Student: The target is a DUF2147 domain-containing protein from Bacteroidota.

Target sequence: MSKLYITAFVLFLSLSSSMLAQSKADRIVGYYLTYDDETGKEKSQVQIFKAANGKYYGQIVWLKVPTDNGKPKLDAKNPDKQLQTKPILGLQMLKNFVYNASKDEWSEGSIYNPANGKTYNCFMKFENASKLKIRGFIGSSWMGLGKTAYWTKEANSR

Starting binder sequence: MLLYKDWLKMSKEEQKEAIIKAYFKYKGKNPSDKRLEKMADYLNHGFDVKDFDDAVVLLTKVLDAQ

Backbone model:
């Protein structure tokens, strides 16, 4: 086999492996139904998407209860006072996730909880094709100080 | 043994007393007022920890590492 064919074959294998990793990473893109921690009832829909920087983000695109006393629910607990008058609908609350192929998870990102105004380190991992595990934590993940939720992947926006 | 879920239902005064007790058991001294308020704020948003004293120890380790 000529050196030219060996060189082209090695280049082809590395491109194919990179495309497979990107394909697996993009499984997270879509719509996810979230649930109230206390009642277990449907709460919101989050759209996860890949940004131009190659990282994954999530935005609230639907709320089961979008109003409070006839007015839009606001991000009132946000530590930035200028953001406290912004609606929760449309809030980008998942930020900066990177796919980890060896663990098959999206990590190094954060989740913002508008109910308490706090941001947590976070990883996401599928339990099955439609069930996404979301674990927010403080400190390092192995220290055990975190909270887990499960979101349901949905085909369409609500 | 105090369960974390039961601590979440306590009054603010009872909650702080429980933090102080668990913190003293771990650190050998009372937390500052600032530390106490920070710990109460974090703990009231819930973690997946069954034993309340364990939650106080874990949170203390996280905050001390910052």
């Amino acid at each position: 086999m000529s050196k030219l064919y060996i060189t082209a074959f090695v280049l082809f294998l590395s491109l194919s492996s990179s495309m497979l990793a990107q394909s697996k990473a993009d499984r997270i893109v879509g719509y996810y139904l979230t649930y109230d921690d206390e009642t277990g009832k449907e709460k919101s829909q989050v759209q996860i998407f890949k940004a131009a920087n190659g990282k994954y983000y999530g935005q609230i695109v639907w709320l089961k209860v979008p109003t409070d006393n006839g007015k839009p629910k606001l991000d009132a607990k946000n530590p930035d006072k200028q953001l406290q008058t912004k609606p929760i609908l449309g809030l980008q609350m998942l930020k900066n996730f990177v796919y980890n192929a060896s663990k098959d998870e999206w990590s190094e990102g954060s989740i913002y909880n508008p109910a308490n105004g706090k941001t947590y380190n976070c990883f996401m991992k599928f339990e099955n094709a439609s069930k996404l595990k979301i674990r927010g934590f403080i400190g390092s993940s192995w220290m055990g100080l975190g909270k887990t939720a499960y979101w349901t992947k949905e085909a369409n926006s609500r | 043994m105090l369960l974390y879920k039961d601590w979440l239902k306590m009054s603010k005064e009872e909650q702080k007393e429980a933090i102080i007790k668990a913190y003293f058991k771990y650190k050998g001294k009372n937390p500052s007022d600032k530390r106490l308020e920070k710990m109460a704020d974090y703990l009231n948003h819930g973690f997946d920890v069954k034993d309340f004293d364990d939650a106080v120890v874990l949170l203390t380790k996280v905050l001390d590492a910052q």

Tutor: The structures and the effect of every swap are inferred from computation, not measured.

Student: Are A55E and L59M together bad news for binding?

Tutor: Yes, very bad news in the prediction. Both sit in the binder's helix 4, where L59 rests against the target's L145 and A55 only grazes it. The variant has no reliable placement on the target. A charge beside that leucine may be unwelcome, but the swaps can't be judged separately.

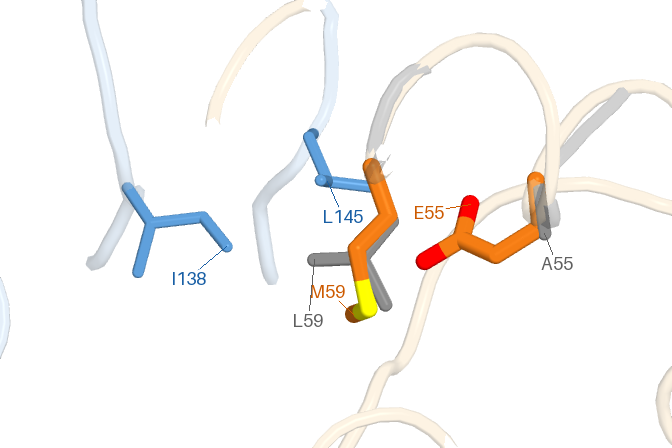
A55E and L59M near target I138 and L145, overlaid on the earlier pose, with old side chains gray, new ones orange and target residues blue. Each close-up shows one of several predicted models, with close polar atoms joined by dashes; some don't hold up in repeat predictions, and the text doesn't count them.

Student: Do D48F and V62L weaken or strengthen the grip?

Tutor: They weaken the predicted grip greatly, leaving no convincing pose. The binder's loop residue D48 forms a salt bridge with target R135, lies against K147 and hydrogen-bonds to the backbone of G146 and T148. In helix 4, V62 nestles against target I138, G139, M143 and L145. Phenylalanine can't make the salt bridge and leucine needs more room, so either could be responsible.

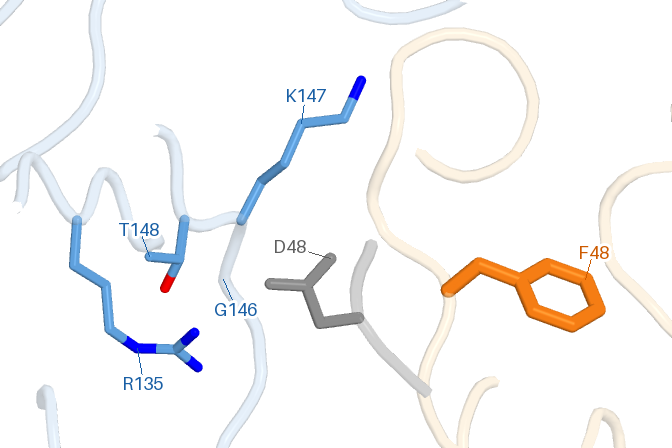
D48F overlaid on the earlier pose, with target R135, G146, K147 and T148.

Student: With F47Y and L59F, does the binder hold on any differently?

Tutor: Yes, it is predicted to lose much of its hold. The binder's F47, in the loop, sits on target I138, L145 and G146, and L59 shares L145. Both swaps add bulk around that hydrophobic patch, but the new pose is too uncertain to show which matters.

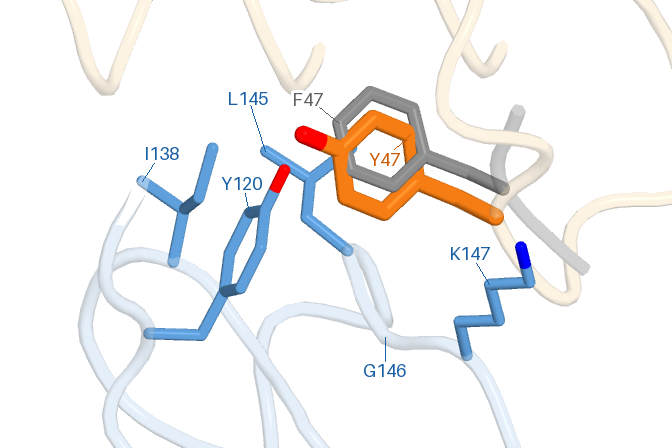
F47Y with target Y120, I138, L145, G146 and K147.

Student: Imagine the running best with only F47L and V62I changed. How would its affinity compare?

Tutor: Lower predicted affinity, with no dependable pose. Both binder positions normally touch target I138 and L145. The swaps remove a ring from one and enlarge the other, which suggests that shape matters here as well as hydrophobicity.

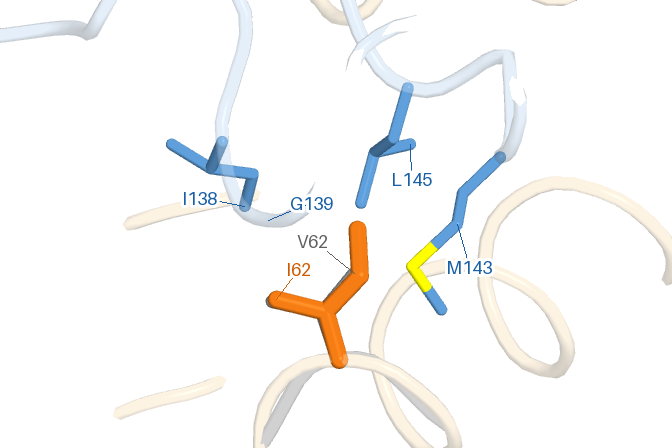
V62I overlaid on the earlier pose, with target I138, G139, M143 and L145.

Student: Any binding benefit from F47W?

Tutor: Yes, a predicted benefit. Tryptophan keeps the contacts with target I138, L145 and G146 and also reaches Y120. The binder's D48 settles against target G146, although V62 lets go of M143 and L145. The larger ring system probably covers the patch more fully. This design becomes the running best.

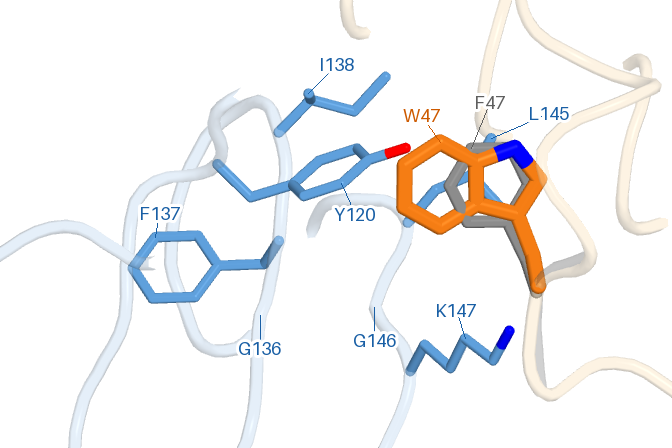
F47W with target Y120, I138, L145 and G146.

Student: Is L59Y a gain, a loss or neutral?

Tutor: A large predicted loss. Leucine at this helix 4 position touches target L145, and with tyrosine no trustworthy pose emerges. The designs with methionine or phenylalanine here also fell, though alongside other swaps, so the space may be tailored to leucine.

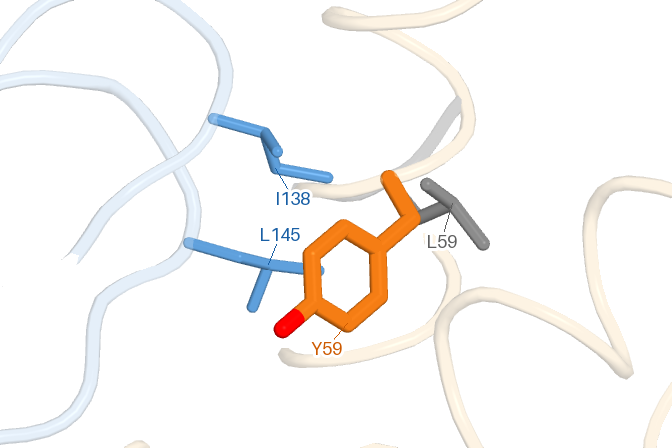
L59Y overlaid on the earlier pose, with target I138 and L145.

Student: Is the pair D41E and G46A bad news?

Tutor: Yes, the predicted setback is large. In helix 3, E41 keeps the salt bridge D41 makes with target K118, and in the loop, A46 brushes target K147 as glycine does. The binder's H45 trades its packing on target K118 for a hydrogen bond to N116. Such small shifts don't explain the drop.

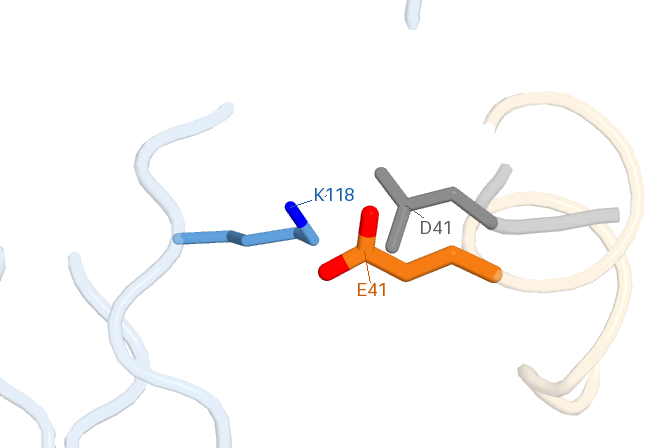
D41E with target K118.

Student: Does D48V weaken or strengthen the grip?

Tutor: It weakens it sharply in the prediction, and the binder's placement becomes uncertain. Valine has no carboxylate to pair with target R135, and its branching may disturb the loop's hydrogen bonds to the target backbone at G146 and T148.

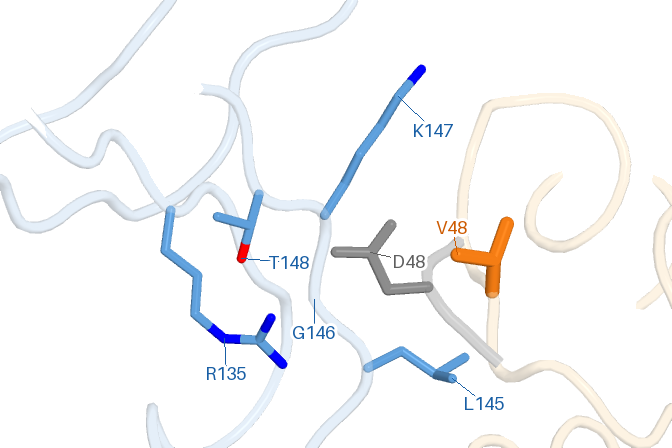
D48V overlaid on the earlier pose, with target R135, G146, K147 and T148.

Student: If we swap in D41F and W47F, does the hold change?

Tutor: Yes, the modelled hold loosens. The binder's F41 merely skims target K118, with no salt bridge, and F47 falls short of Y120. Binder V62 regains target M143 and L145, but H45 loses a hydrogen bond to Y120 and D48 its salt bridge to R135. Undoing the tryptophan probably contributes, leaving the cost of D41F unclear.

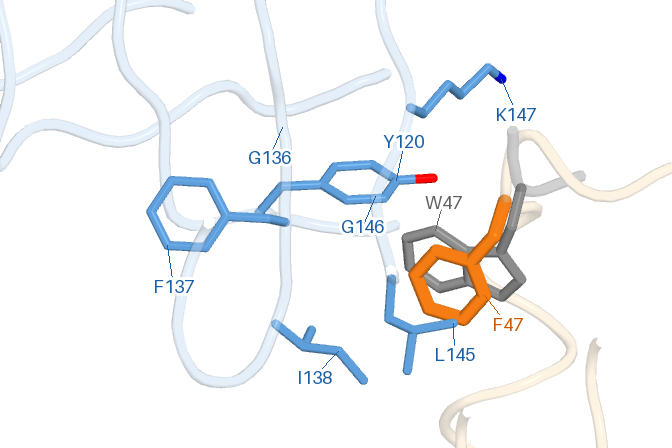
W47F with target Y120, I138, L145 and G146.

Student: How would a version differing from the running best only by D48E compare?

Tutor: Much lower predicted affinity, and no credible pose. Glutamate keeps the charge but is one carbon longer. Aspartate's length seems to be what lets the loop meet target R135 while bonding to the backbone of G146 and T148.

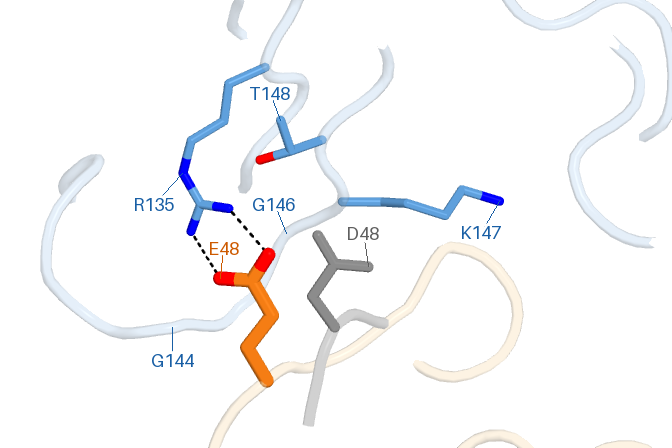
D48E with target R135, G146, K147 and T148.

Student: Any benefit from W47Y with V62N?

Tutor: None, the pair is a predicted liability. The binder's Y47 touches the same target residues as tryptophan, while N62 keeps I138 but loses G139. Binder D48 stops packing on target G146 and K147, and new contacts, including V49 on target L145, don't make up for the changes. A smaller ring or a polar group beside I138 could each cost something.

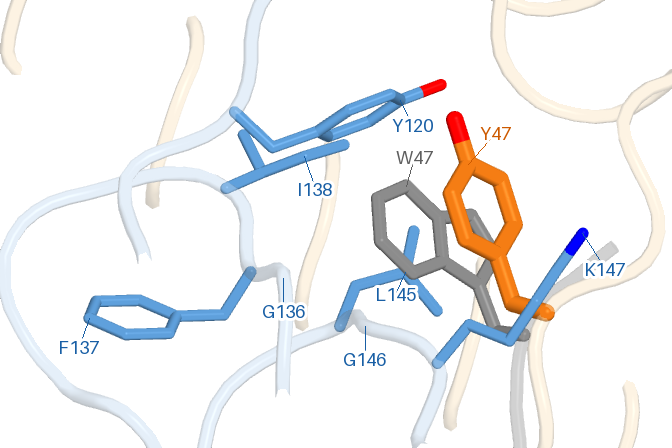
W47Y with target Y120, I138, L145 and G146.

Student: How would you label D48P with V62S: gain, loss or neutral?

Tutor: A heavy predicted loss, without a reliable pose. Proline at binder position 48 has neither a charge for target R135 nor a backbone NH to donate. Serine at 62 offers less hydrophobic surface to target I138. The proline is a likely cause, given the other swaps there, but it isn't isolated.

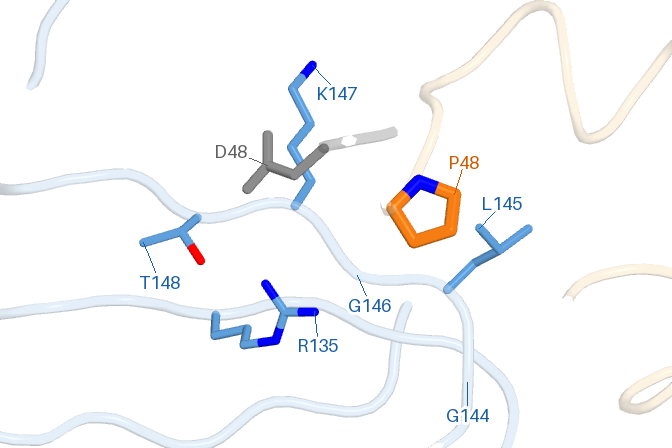
D48P overlaid on the earlier pose, with target R135, G146, K147 and T148.

Student: Is H45D bad news for binding?

Tutor: No, it is predicted to be very good news. In helix 3, H45 leans on target K118 and Y120 and hydrogen-bonds to the latter. Aspartate keeps that bond and adds a salt bridge to K118, a hydrogen bond to N116 and a backbone one to K147. The binder's D41 and Y42 also engage K118 further. A short acid seems well matched to this lysine and its polar neighbors. This is now the running best.

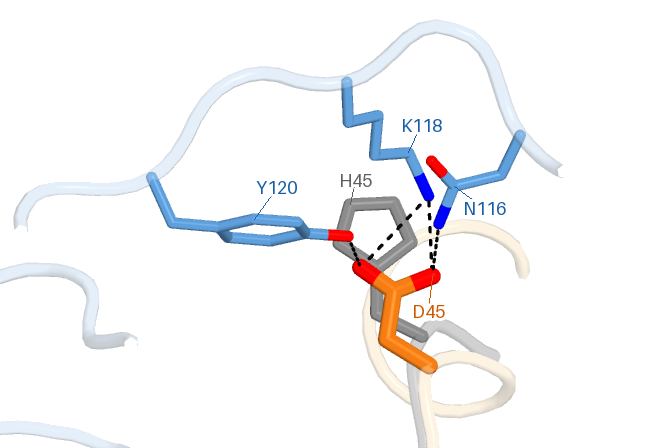
H45D with target N116, K118 and Y120.

Student: Do L58K and K61R weaken or strengthen the grip?

Tutor: They strengthen the predicted grip. In helix 4, K58 lies on target L145 as leucine does, presumably through its hydrocarbon stem. R61 just reaches target M143, whereas K61 has no lasting contact. That hardly explains the gain, and neither swap can take sole credit. Both carry forward into the running best.

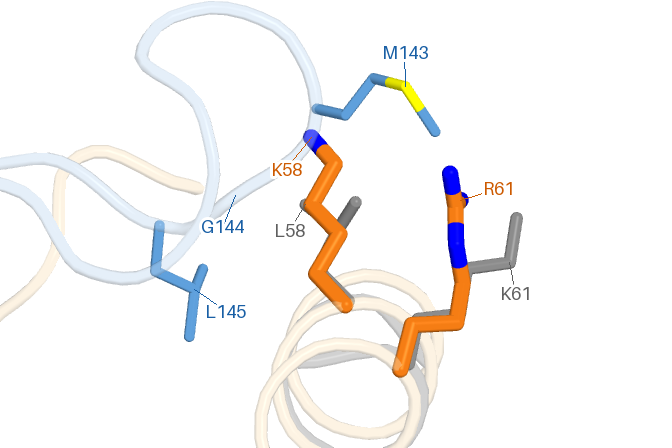
L58K and K61R with target M143, G144 and L145.

Student: With I20K and W47F, does the binder hold on differently?

Tutor: Yes, it is expected to hold less well. Binder position 20, in helix 2, stays clear of the target either way. F47 gives up target Y120, even as binder K58 gains G144 and V62 gains M143 and L145. The smaller ring is the likelier cause, though I20K could affect the binder's fold.

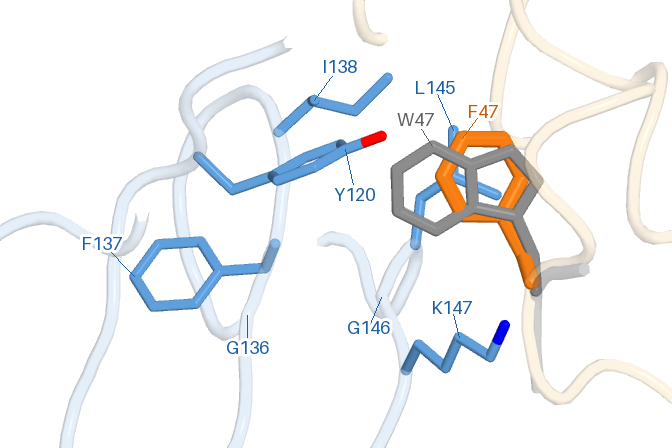
W47F with target Y120, I138, L145 and G146.

Student: Imagine the running best with only Y42G. How does its affinity compare?

Tutor: Far lower, by prediction. In helix 3, Y42 lies against target K118 and I138, and glycine keeps neither contact. The binder's W47 also loses target Y120 and I138, and D45 its backbone bond to K147. The tyrosine seems to brace its neighbors as well as cover the target.

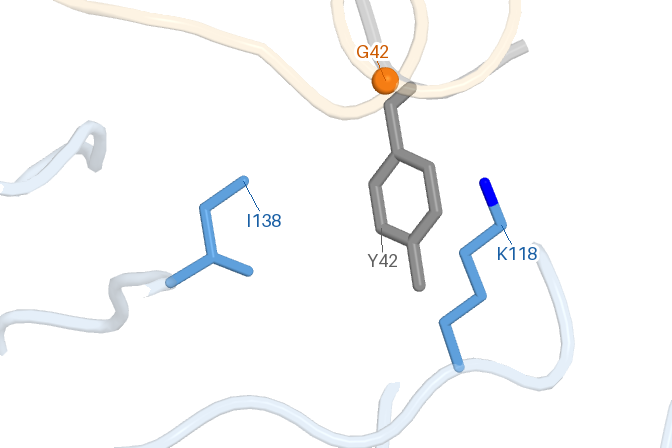
Y42G with target K118 and I138.

Student: Any benefit from W47F with R61K?

Tutor: No, a predicted liability. The binder's F47 again misses target Y120, while K61 grazes M143 just as arginine does. Binder V62 gains target M143, but D48 stops packing on G146 and K58 on L145. This fits a preference for tryptophan and says little about position 61.

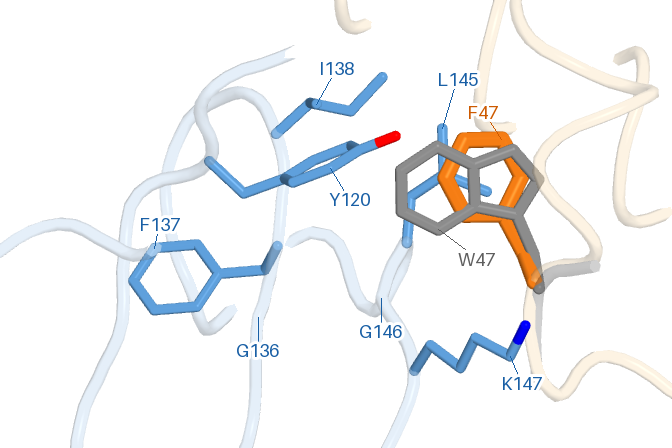
W47F with target Y120, I138, L145 and G146.

Student: Gain, loss or neutral for D45A with G46D?

Tutor: A large predicted loss. The binder's A45 only brushes target N116 and Y120, giving up the K118 salt bridge and the bonds to Y120 and K147. D46 rests on target K147 but comes near the target's D37, a like charge. Lost attraction and new repulsion may both contribute.

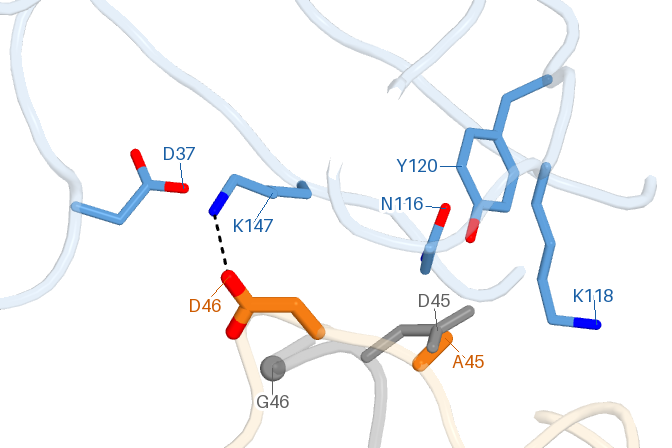
D45A and G46D with target D37, N116, K118, Y120 and K147.

Student: Which design comes out best overall?

Tutor: The one carrying F47W, H45D, L58K and K61R. Its modelled interface is confident, and it is predicted to bind far better than the starting design.

Final binder sequence: MLLYKDWLKMSKEEQKEAIIKAYFKYKGKNPSDKRLEKMADYLNDGWDVKDFDDAVVKLTRVLDAQ

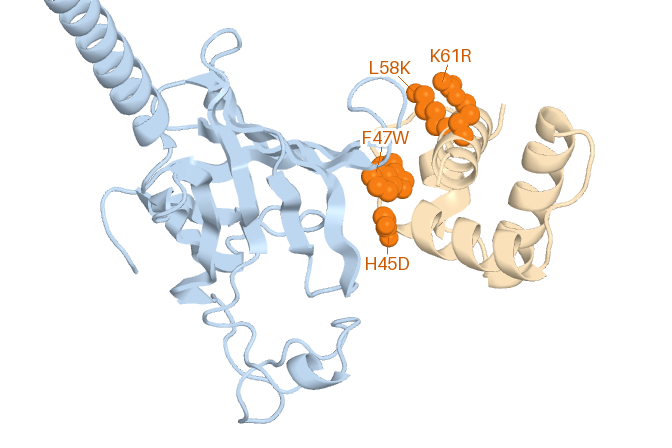
The final complex, with the target pale blue, the binder pale orange and side chains that differ from the start as orange spheres.

Student: What does this target want from a binder?

Tutor: The predictions favor short acids facing its basic residues: binder D41 and D45 at target K118, and D48 at target R135, where even glutamate does poorly. They favor large aromatics between those anchors, with binder Y42 on target K118 and I138, and W47 spanning Y120, I138, L145 and G146. In helix 4 they favor keeping L59, with V62 against target I138 and, less certainly, the K58 and R61 pair.

They disfavor replacing binder D48, stripping the side chain from 42, shrinking the ring at 47 or putting tyrosine at 59. Changing G46 or V62 also looks risky, especially adding an acid at 46 near target D37, though those swaps appear only in pairs.